Engineer: A strand tyrosine stands out at the binding site on this target, a metallophosphoesterase from Halobacteria. The starting design is a minibinder of 67 residues.

Target: MIYVVSDLHLEHGNIIEYCDRPFESVGEMNRTLVENWNDVVGPNDTVLFLGDLVPFEDREHVVLNWLDELEGTIVFVEGNHDEAIPITSHEFLTYETTNVDLYLTHYPRDIPDDWNGWGIYGHHHNNDVERYPFVDPAKRRINASVELVGFEPVPIPELVGYIEEKRHLVVRPGTEREDALQSSL

Starting binder: SDDDEEETVRLHFPKLGMTVEMTVIEDADGDVTISLDVTIEGDELSDEQLRIAESAMDLLIDMWASQ

How does the binder meet that tyrosine?

Analyst: All structures and binding outcomes here are computed, not measured. The binder's Val9, Leu11 and Met63 gather around the target's Tyr95. Its first strand pairs with the target, with binder Arg10 and His12 making backbone hydrogen bonds to target Glu96 and Thr94. The following loop lies by target His90 and Phe92, and a binder helix covers target Ile2 and Thr73.

Engineer: With that as the reference, what does editing the binder's methionine 63 to arginine do?

Analyst: Met63 reaches from the helix to target Tyr95. The edit is predicted to be harmless but brings no gain, so it is not kept. Arg63 only grazes target Thr97, Asn99 and Glu164, while binder Lys15 gains contact with target Thr88. The methionine's contact with the ring appears dispensable.

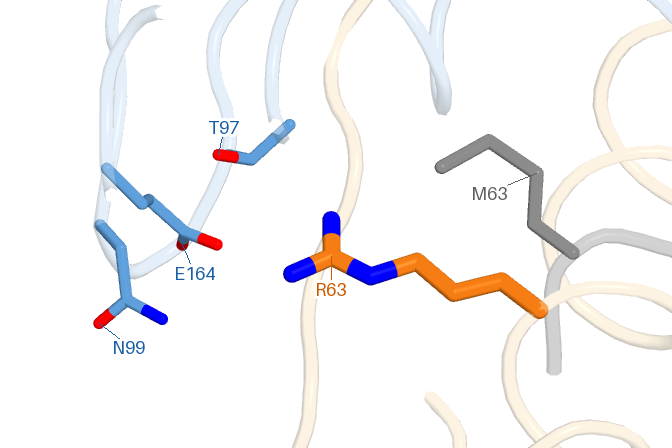
Methionine 63 to arginine, with the old binder laid onto the new pose, the old side chain gray, the new one orange, and target Thr97, Asn99 and Glu164 blue. Throughout, dashed lines are the polar contacts of just the one model drawn; the description keeps to bonds found in a majority of the models.

Engineer: What about threonine 8 to glutamine?

Analyst: Thr8, on the first strand, only brushes target Glu96, Thr97 and Thr98. The variant is predicted to bind about as well, and the reference stands. Gln8 is just as loosely engaged, which suggests a peripheral position.

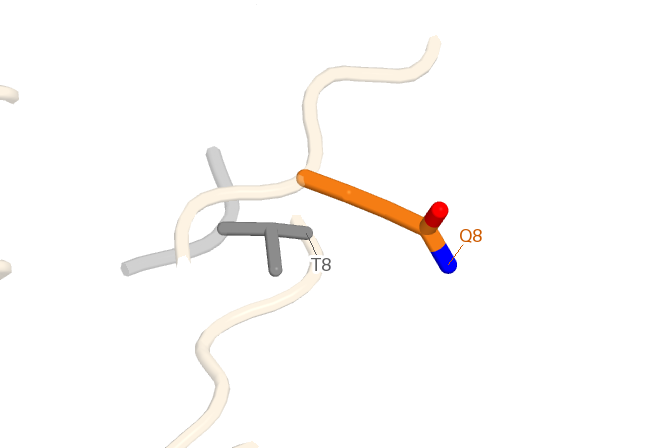
Threonine 8 to glutamine, with no target residue near enough to draw.

Engineer: And glutamine 49 to arginine?

Analyst: Gln49 is a helix residue with no consistent target contact. The edit is expected to hurt and is dropped. The variant has no reliable placement on the target, and the contacts do not explain why.

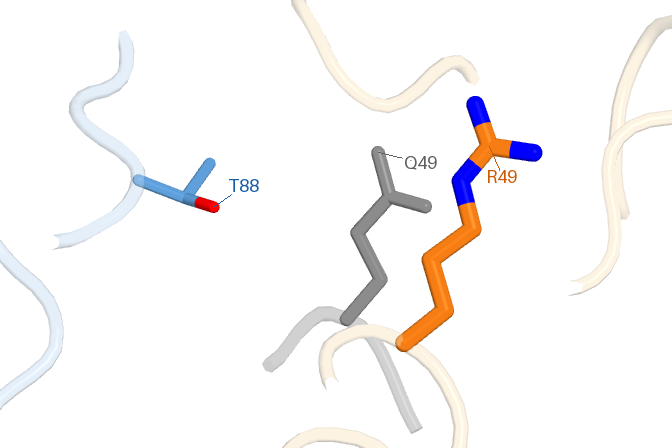
Glutamine 49 to arginine near target Thr88, with the variant laid onto the earlier pose.

Engineer: How does leucine 16 to isoleucine fare?

Analyst: Leu16 sits in the loop, against target His90. This variant is predicted to bind far better and becomes the reference. Ile16 still rests on His90, and binder Glu48 now meets target Thr73. Isoleucine branches closer to the backbone, which may steady the loop and adjust how the helix sits, though the contacts only partly explain so large a gain.

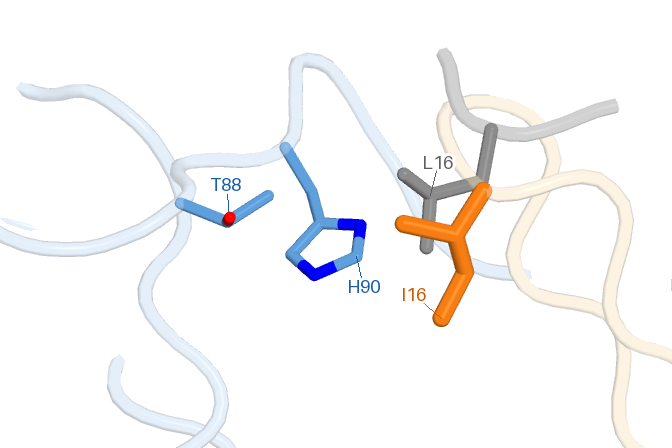
Leucine 16 to isoleucine beside target Thr88 and His90.

Engineer: In the same loop, what about proline 14 to phenylalanine?

Analyst: Pro14 lies against target Phe92. Replacing it is predicted to be very harmful, so proline stays. No dependable pose emerges. Proline both restricts the backbone and offers a compact surface to an aromatic ring, and the bulkier phenylalanine probably does neither job here.

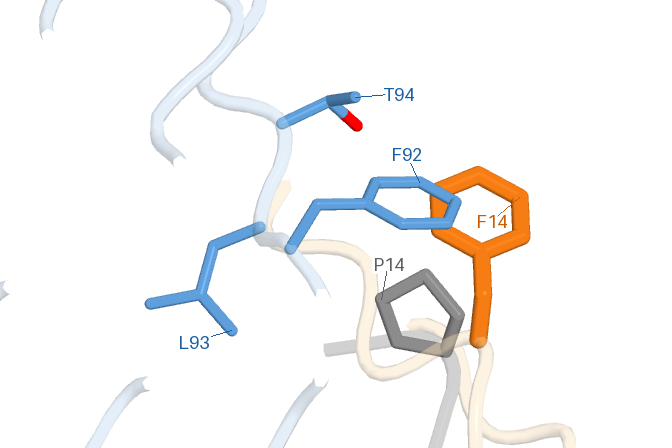
Proline 14 to phenylalanine beside target Phe92, Leu93 and Thr94.

Engineer: And lysine 15 to tyrosine?

Analyst: Lys15, also in the loop, hydrogen-bonds to the backbone of target Ser89 and leans on target His90. The edit is expected to hurt badly and is set aside. The binder's placement becomes uncertain. A rigid ring may not fit where the slender, flexible lysine runs along the surface.

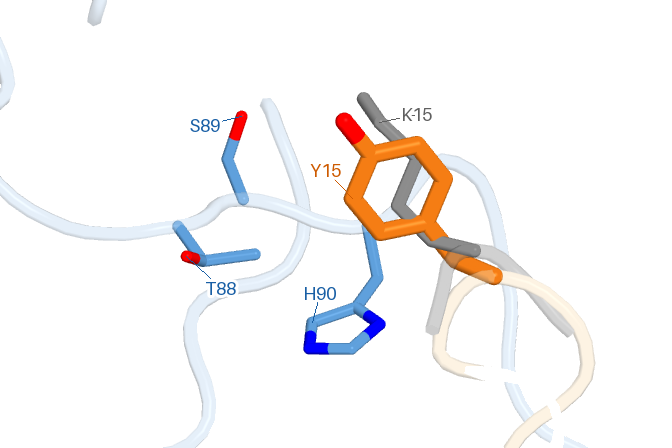
Lysine 15 to tyrosine beside target Thr88, Ser89 and His90.

Engineer: On the helix, what does serine 55 to aspartate do?

Analyst: In the current reference, Ser55 nestles against target Ile2 and Thr46, hydrogen-bonding to the Thr46 side chain and the backbone of target Asn44 and Thr46. The variant is predicted to bind far worse, so serine remains. There is no trustworthy pose to inspect. Aspartate would likely press a negative charge against backbone carbonyls near target Asp45, and it cannot donate a hydrogen bond as a hydroxyl does.

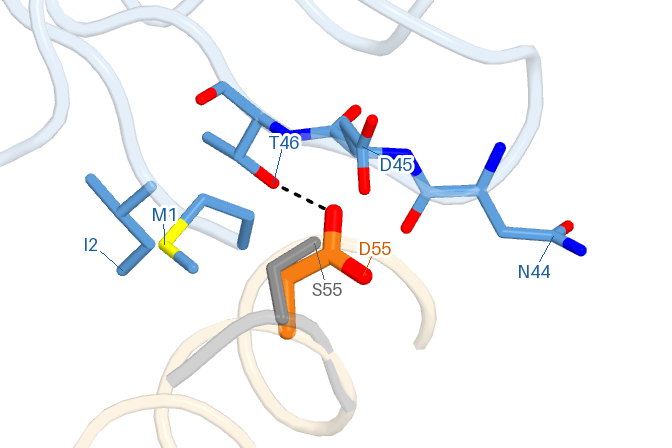
Serine 55 to aspartate among target Met1, Ile2, Asn44, Asp45 and Thr46.

Engineer: One turn along, how about leucine 59 to tyrosine?

Analyst: Leu59 touches the target's Ile2, Tyr95, Ile156 and Pro157. The edit is predicted to be strongly harmful and is not adopted. The complex has no well-defined arrangement, plausibly because the larger ring holds the helix away from the target.

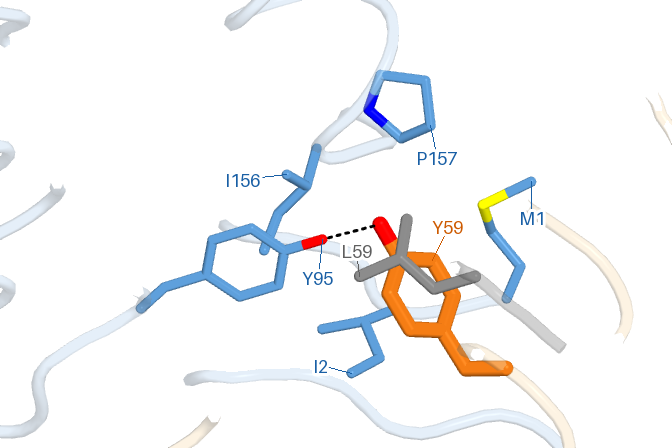
Leucine 59 to tyrosine among target Met1, Ile2, Tyr95, Ile156 and Pro157.

Engineer: And leucine 59 to isoleucine?

Analyst: The leucine starts on that same nonpolar patch. Isoleucine is also expected to hurt greatly, leaving the reference unchanged. Its contacts cannot be assigned with confidence. The two residues are equal in size, so shape is the likely cause: a branch next to the backbone may crowd the interface, and it suits a helix less well.

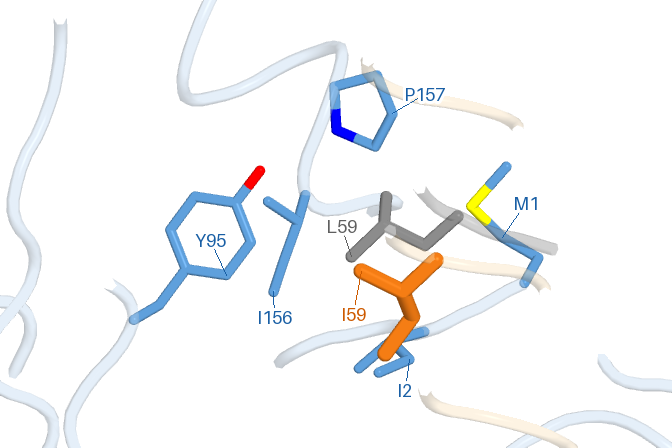
Leucine 59 to isoleucine, laid onto the earlier pose among target Met1, Ile2, Tyr95, Ile156 and Pro157.

Engineer: Back on the strand, what about arginine 10 to glutamine?

Analyst: Arg10 pairs through its backbone with target Glu96. The variant is predicted to bind worse, so arginine is retained. Gln10 keeps the backbone bond, but binder Asp62 loses contact with target Met1. A positive charge near Glu96 may be useful even though this reference shows no steady salt bridge there.

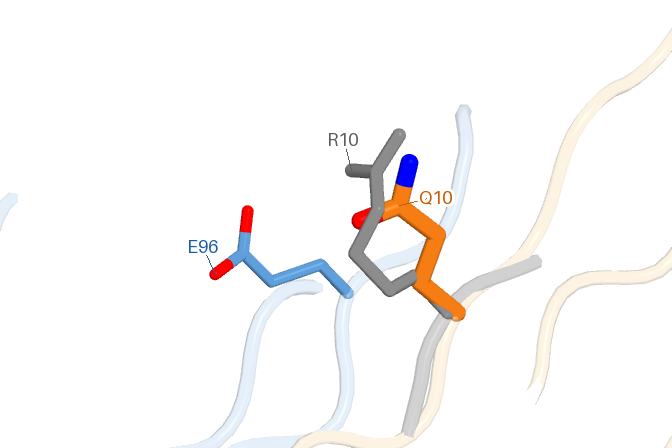
Arginine 10 to glutamine opposite target Glu96.

Engineer: What happens with serine 55 to histidine?

Analyst: Ser55 sits by target Ile2 and bonds to target Asn44 and Thr46. This edit is predicted to be very harmful and is discarded. The binder finds no convincing placement. Histidine and aspartate differ in charge but both outsize serine, which suggests a space suited to a small hydroxyl.

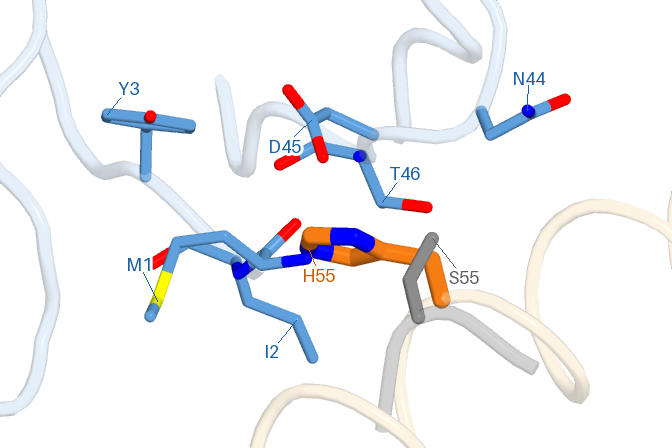
Serine 55 to histidine, laid onto the earlier pose near target Met1, Ile2, Tyr3, Asn44, Asp45 and Thr46.

Engineer: And lysine 15 to threonine?

Analyst: Lys15 runs along target His90 to the backbone of target Ser89. The variant is predicted to bind much worse, and lysine stays. The pose is again unresolved. Threonine, like tyrosine, lacks the positive charge and the long flexible chain, so either feature could be what matters.

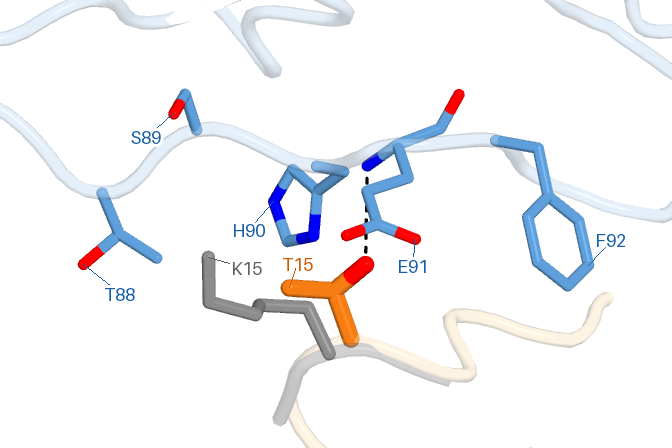
Lysine 15 to threonine beside target Thr88, Ser89, His90, Glu91 and Phe92.

Engineer: What does alanine 56 to glutamate do?

Analyst: Ala56, on the helix, makes only glancing contact with target Ile2. The edit is expected to hurt and is left out. The binder shifts, with Glu56 skimming target Val75, Thr88 and His90. Binder Arg10 gains a salt bridge to target Glu96, and binder Leu11 meets target Leu48. However, binder Ile16 leaves target His90, and binder Glu48 and Arg51 both let go of target Thr73. Making room for a longer, charged side chain seems to cost the loop and helix more than the strand gains.

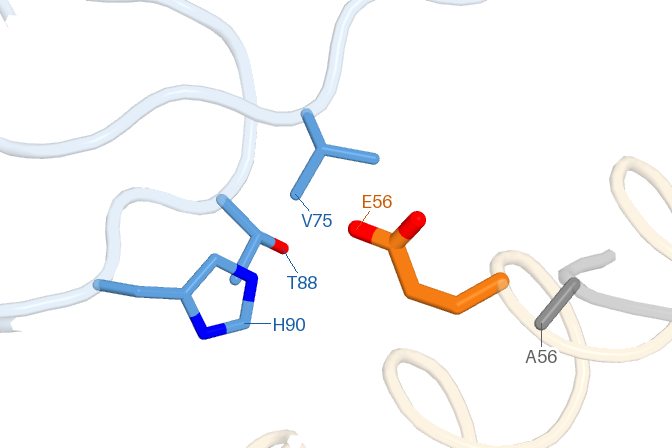
Alanine 56 to glutamate near target Val75, Thr88 and His90, with the old binder laid onto the new pose.

Engineer: How about arginine 51 to glutamate?

Analyst: Arg51 extends from the helix to hydrogen-bond with target Thr73. The edit is predicted to be severely harmful, so the reference holds. No reliable complex results. Reversing the charge probably removes that bond and adds repulsion between two already acidic proteins.

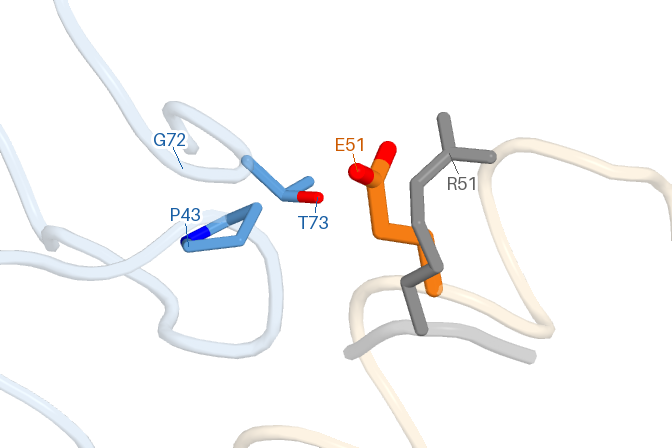
Arginine 51 to glutamate, laid onto the earlier pose near target Pro43, Gly72 and Thr73.

Engineer: And valine 9 to threonine?

Analyst: Val9, on the strand, rests on target Tyr95. The edit is predicted to be helpful, and it joins Ile16 in the new reference. Thr9 touches both Tyr95 and target Thr97, while binder Lys15 loses its bond to target Ser89. Threonine keeps the branched shape that favors strands, and its hydroxyl may better suit this partly polar spot.

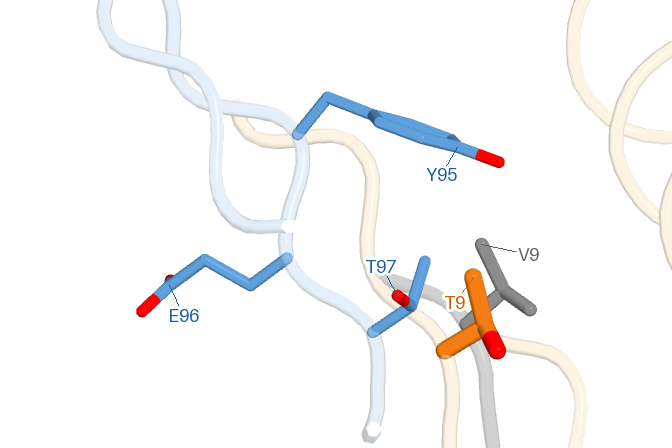
Valine 9 to threonine beside target Tyr95, Glu96 and Thr97.

Engineer: What about leucine 59 to serine?

Analyst: Leu59 now contacts target Ile2, Ile156 and Pro157. The variant is predicted to bind far better and takes over as the reference. Ser59 tucks against target Met1 and Ile2, hydrogen-bonding to the backbone of target Met1, Asn44 and Thr46 and to the Thr46 side chain. Binder Ser55 trades its bonds to the backbone of Asn44 and Thr46 for one to the backbone of target Asp45, and its own backbone bonds to Thr46. Binder Glu48 gains a bond to target Thr88, while binder Ile52 leaves target Thr73. The helix apparently resettles, with Ser59 entering the polar niche that Ser55 held. Neither bulky tyrosine nor nonpolar isoleucine would suit that niche, although those variants also lack Thr9.

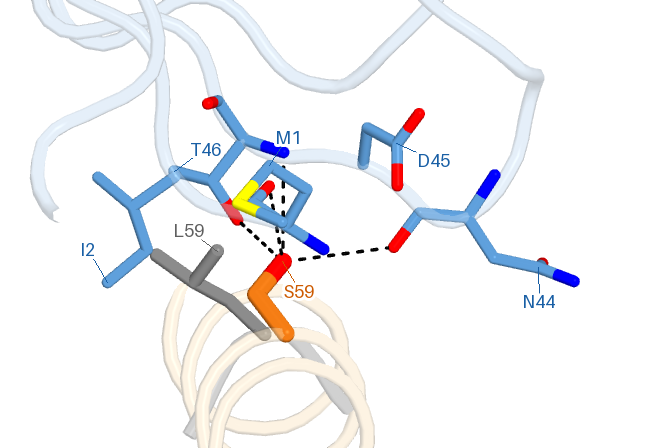
Leucine 59 to serine among target Met1, Ile2, Asn44, Asp45 and Thr46, with the old binder laid onto the new pose.

Engineer: And aspartate 58 to glutamate?

Analyst: Asp58, on the helix, scarcely reaches target Asn44. The edit is predicted to be harmless, with no clear benefit, and is not carried forward. Glu58 does settle against Asn44, presumably through its extra length, but that contact seems to add little.

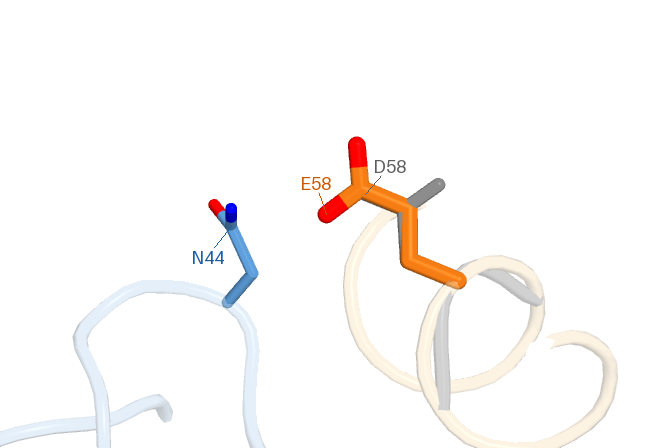
Aspartate 58 to glutamate beside target Asn44.

Engineer: Which design comes out best overall?

Analyst: The one combining leucine 16 to isoleucine, valine 9 to threonine and leucine 59 to serine. It is predicted to bind far better than the start, with a confidently modelled interface.

Its sequence is: SDDDEEETTRLHFPKIGMTVEMTVIEDADGDVTISLDVTIEGDELSDEQLRIAESAMDSLIDMWASQ

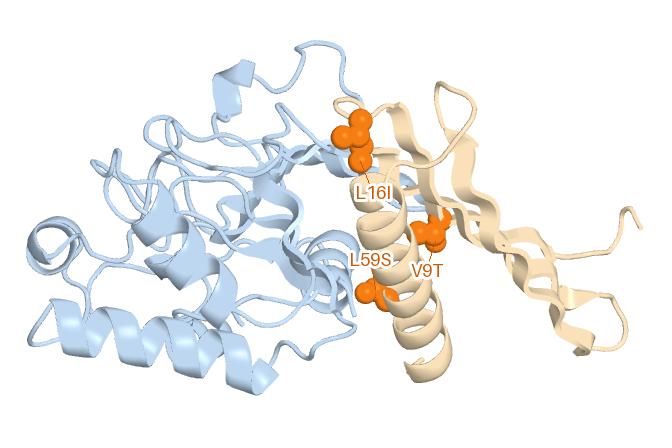
The whole final complex, with the target pale blue, the binder pale orange and the side chains that differ from the start as orange spheres.

Engineer: So what does this target want from a binder?

Analyst: The predictions favor a binder strand paired with target Thr94 and Glu96, with arginine preferred to glutamine at position 10, and Thr9 and Leu11 on target Tyr95. The binder's aromatic Phe13 covers target Val75, His90 and Leu93, though no variant tests it. In the loop they favor compact Pro14 against target Phe92, branched Ile16 against target His90, and long, positive Lys15, which ends up in a salt bridge with target Glu91.

On the helix they favor small hydroxyl side chains at positions 55 and 59, bonding to the target around Asn44, Asp45 and Thr46, with the binder's nonpolar Leu60 and Met63 on target Ile2. They disfavor rings at binder positions 14, 15, 55 and 59, threonine at 15, isoleucine at 59, arginine at 49, and new negative charges at 51, 55 and 56. Where this target exposes its backbone, the predictions favor a small polar residue that can come close and bond to it.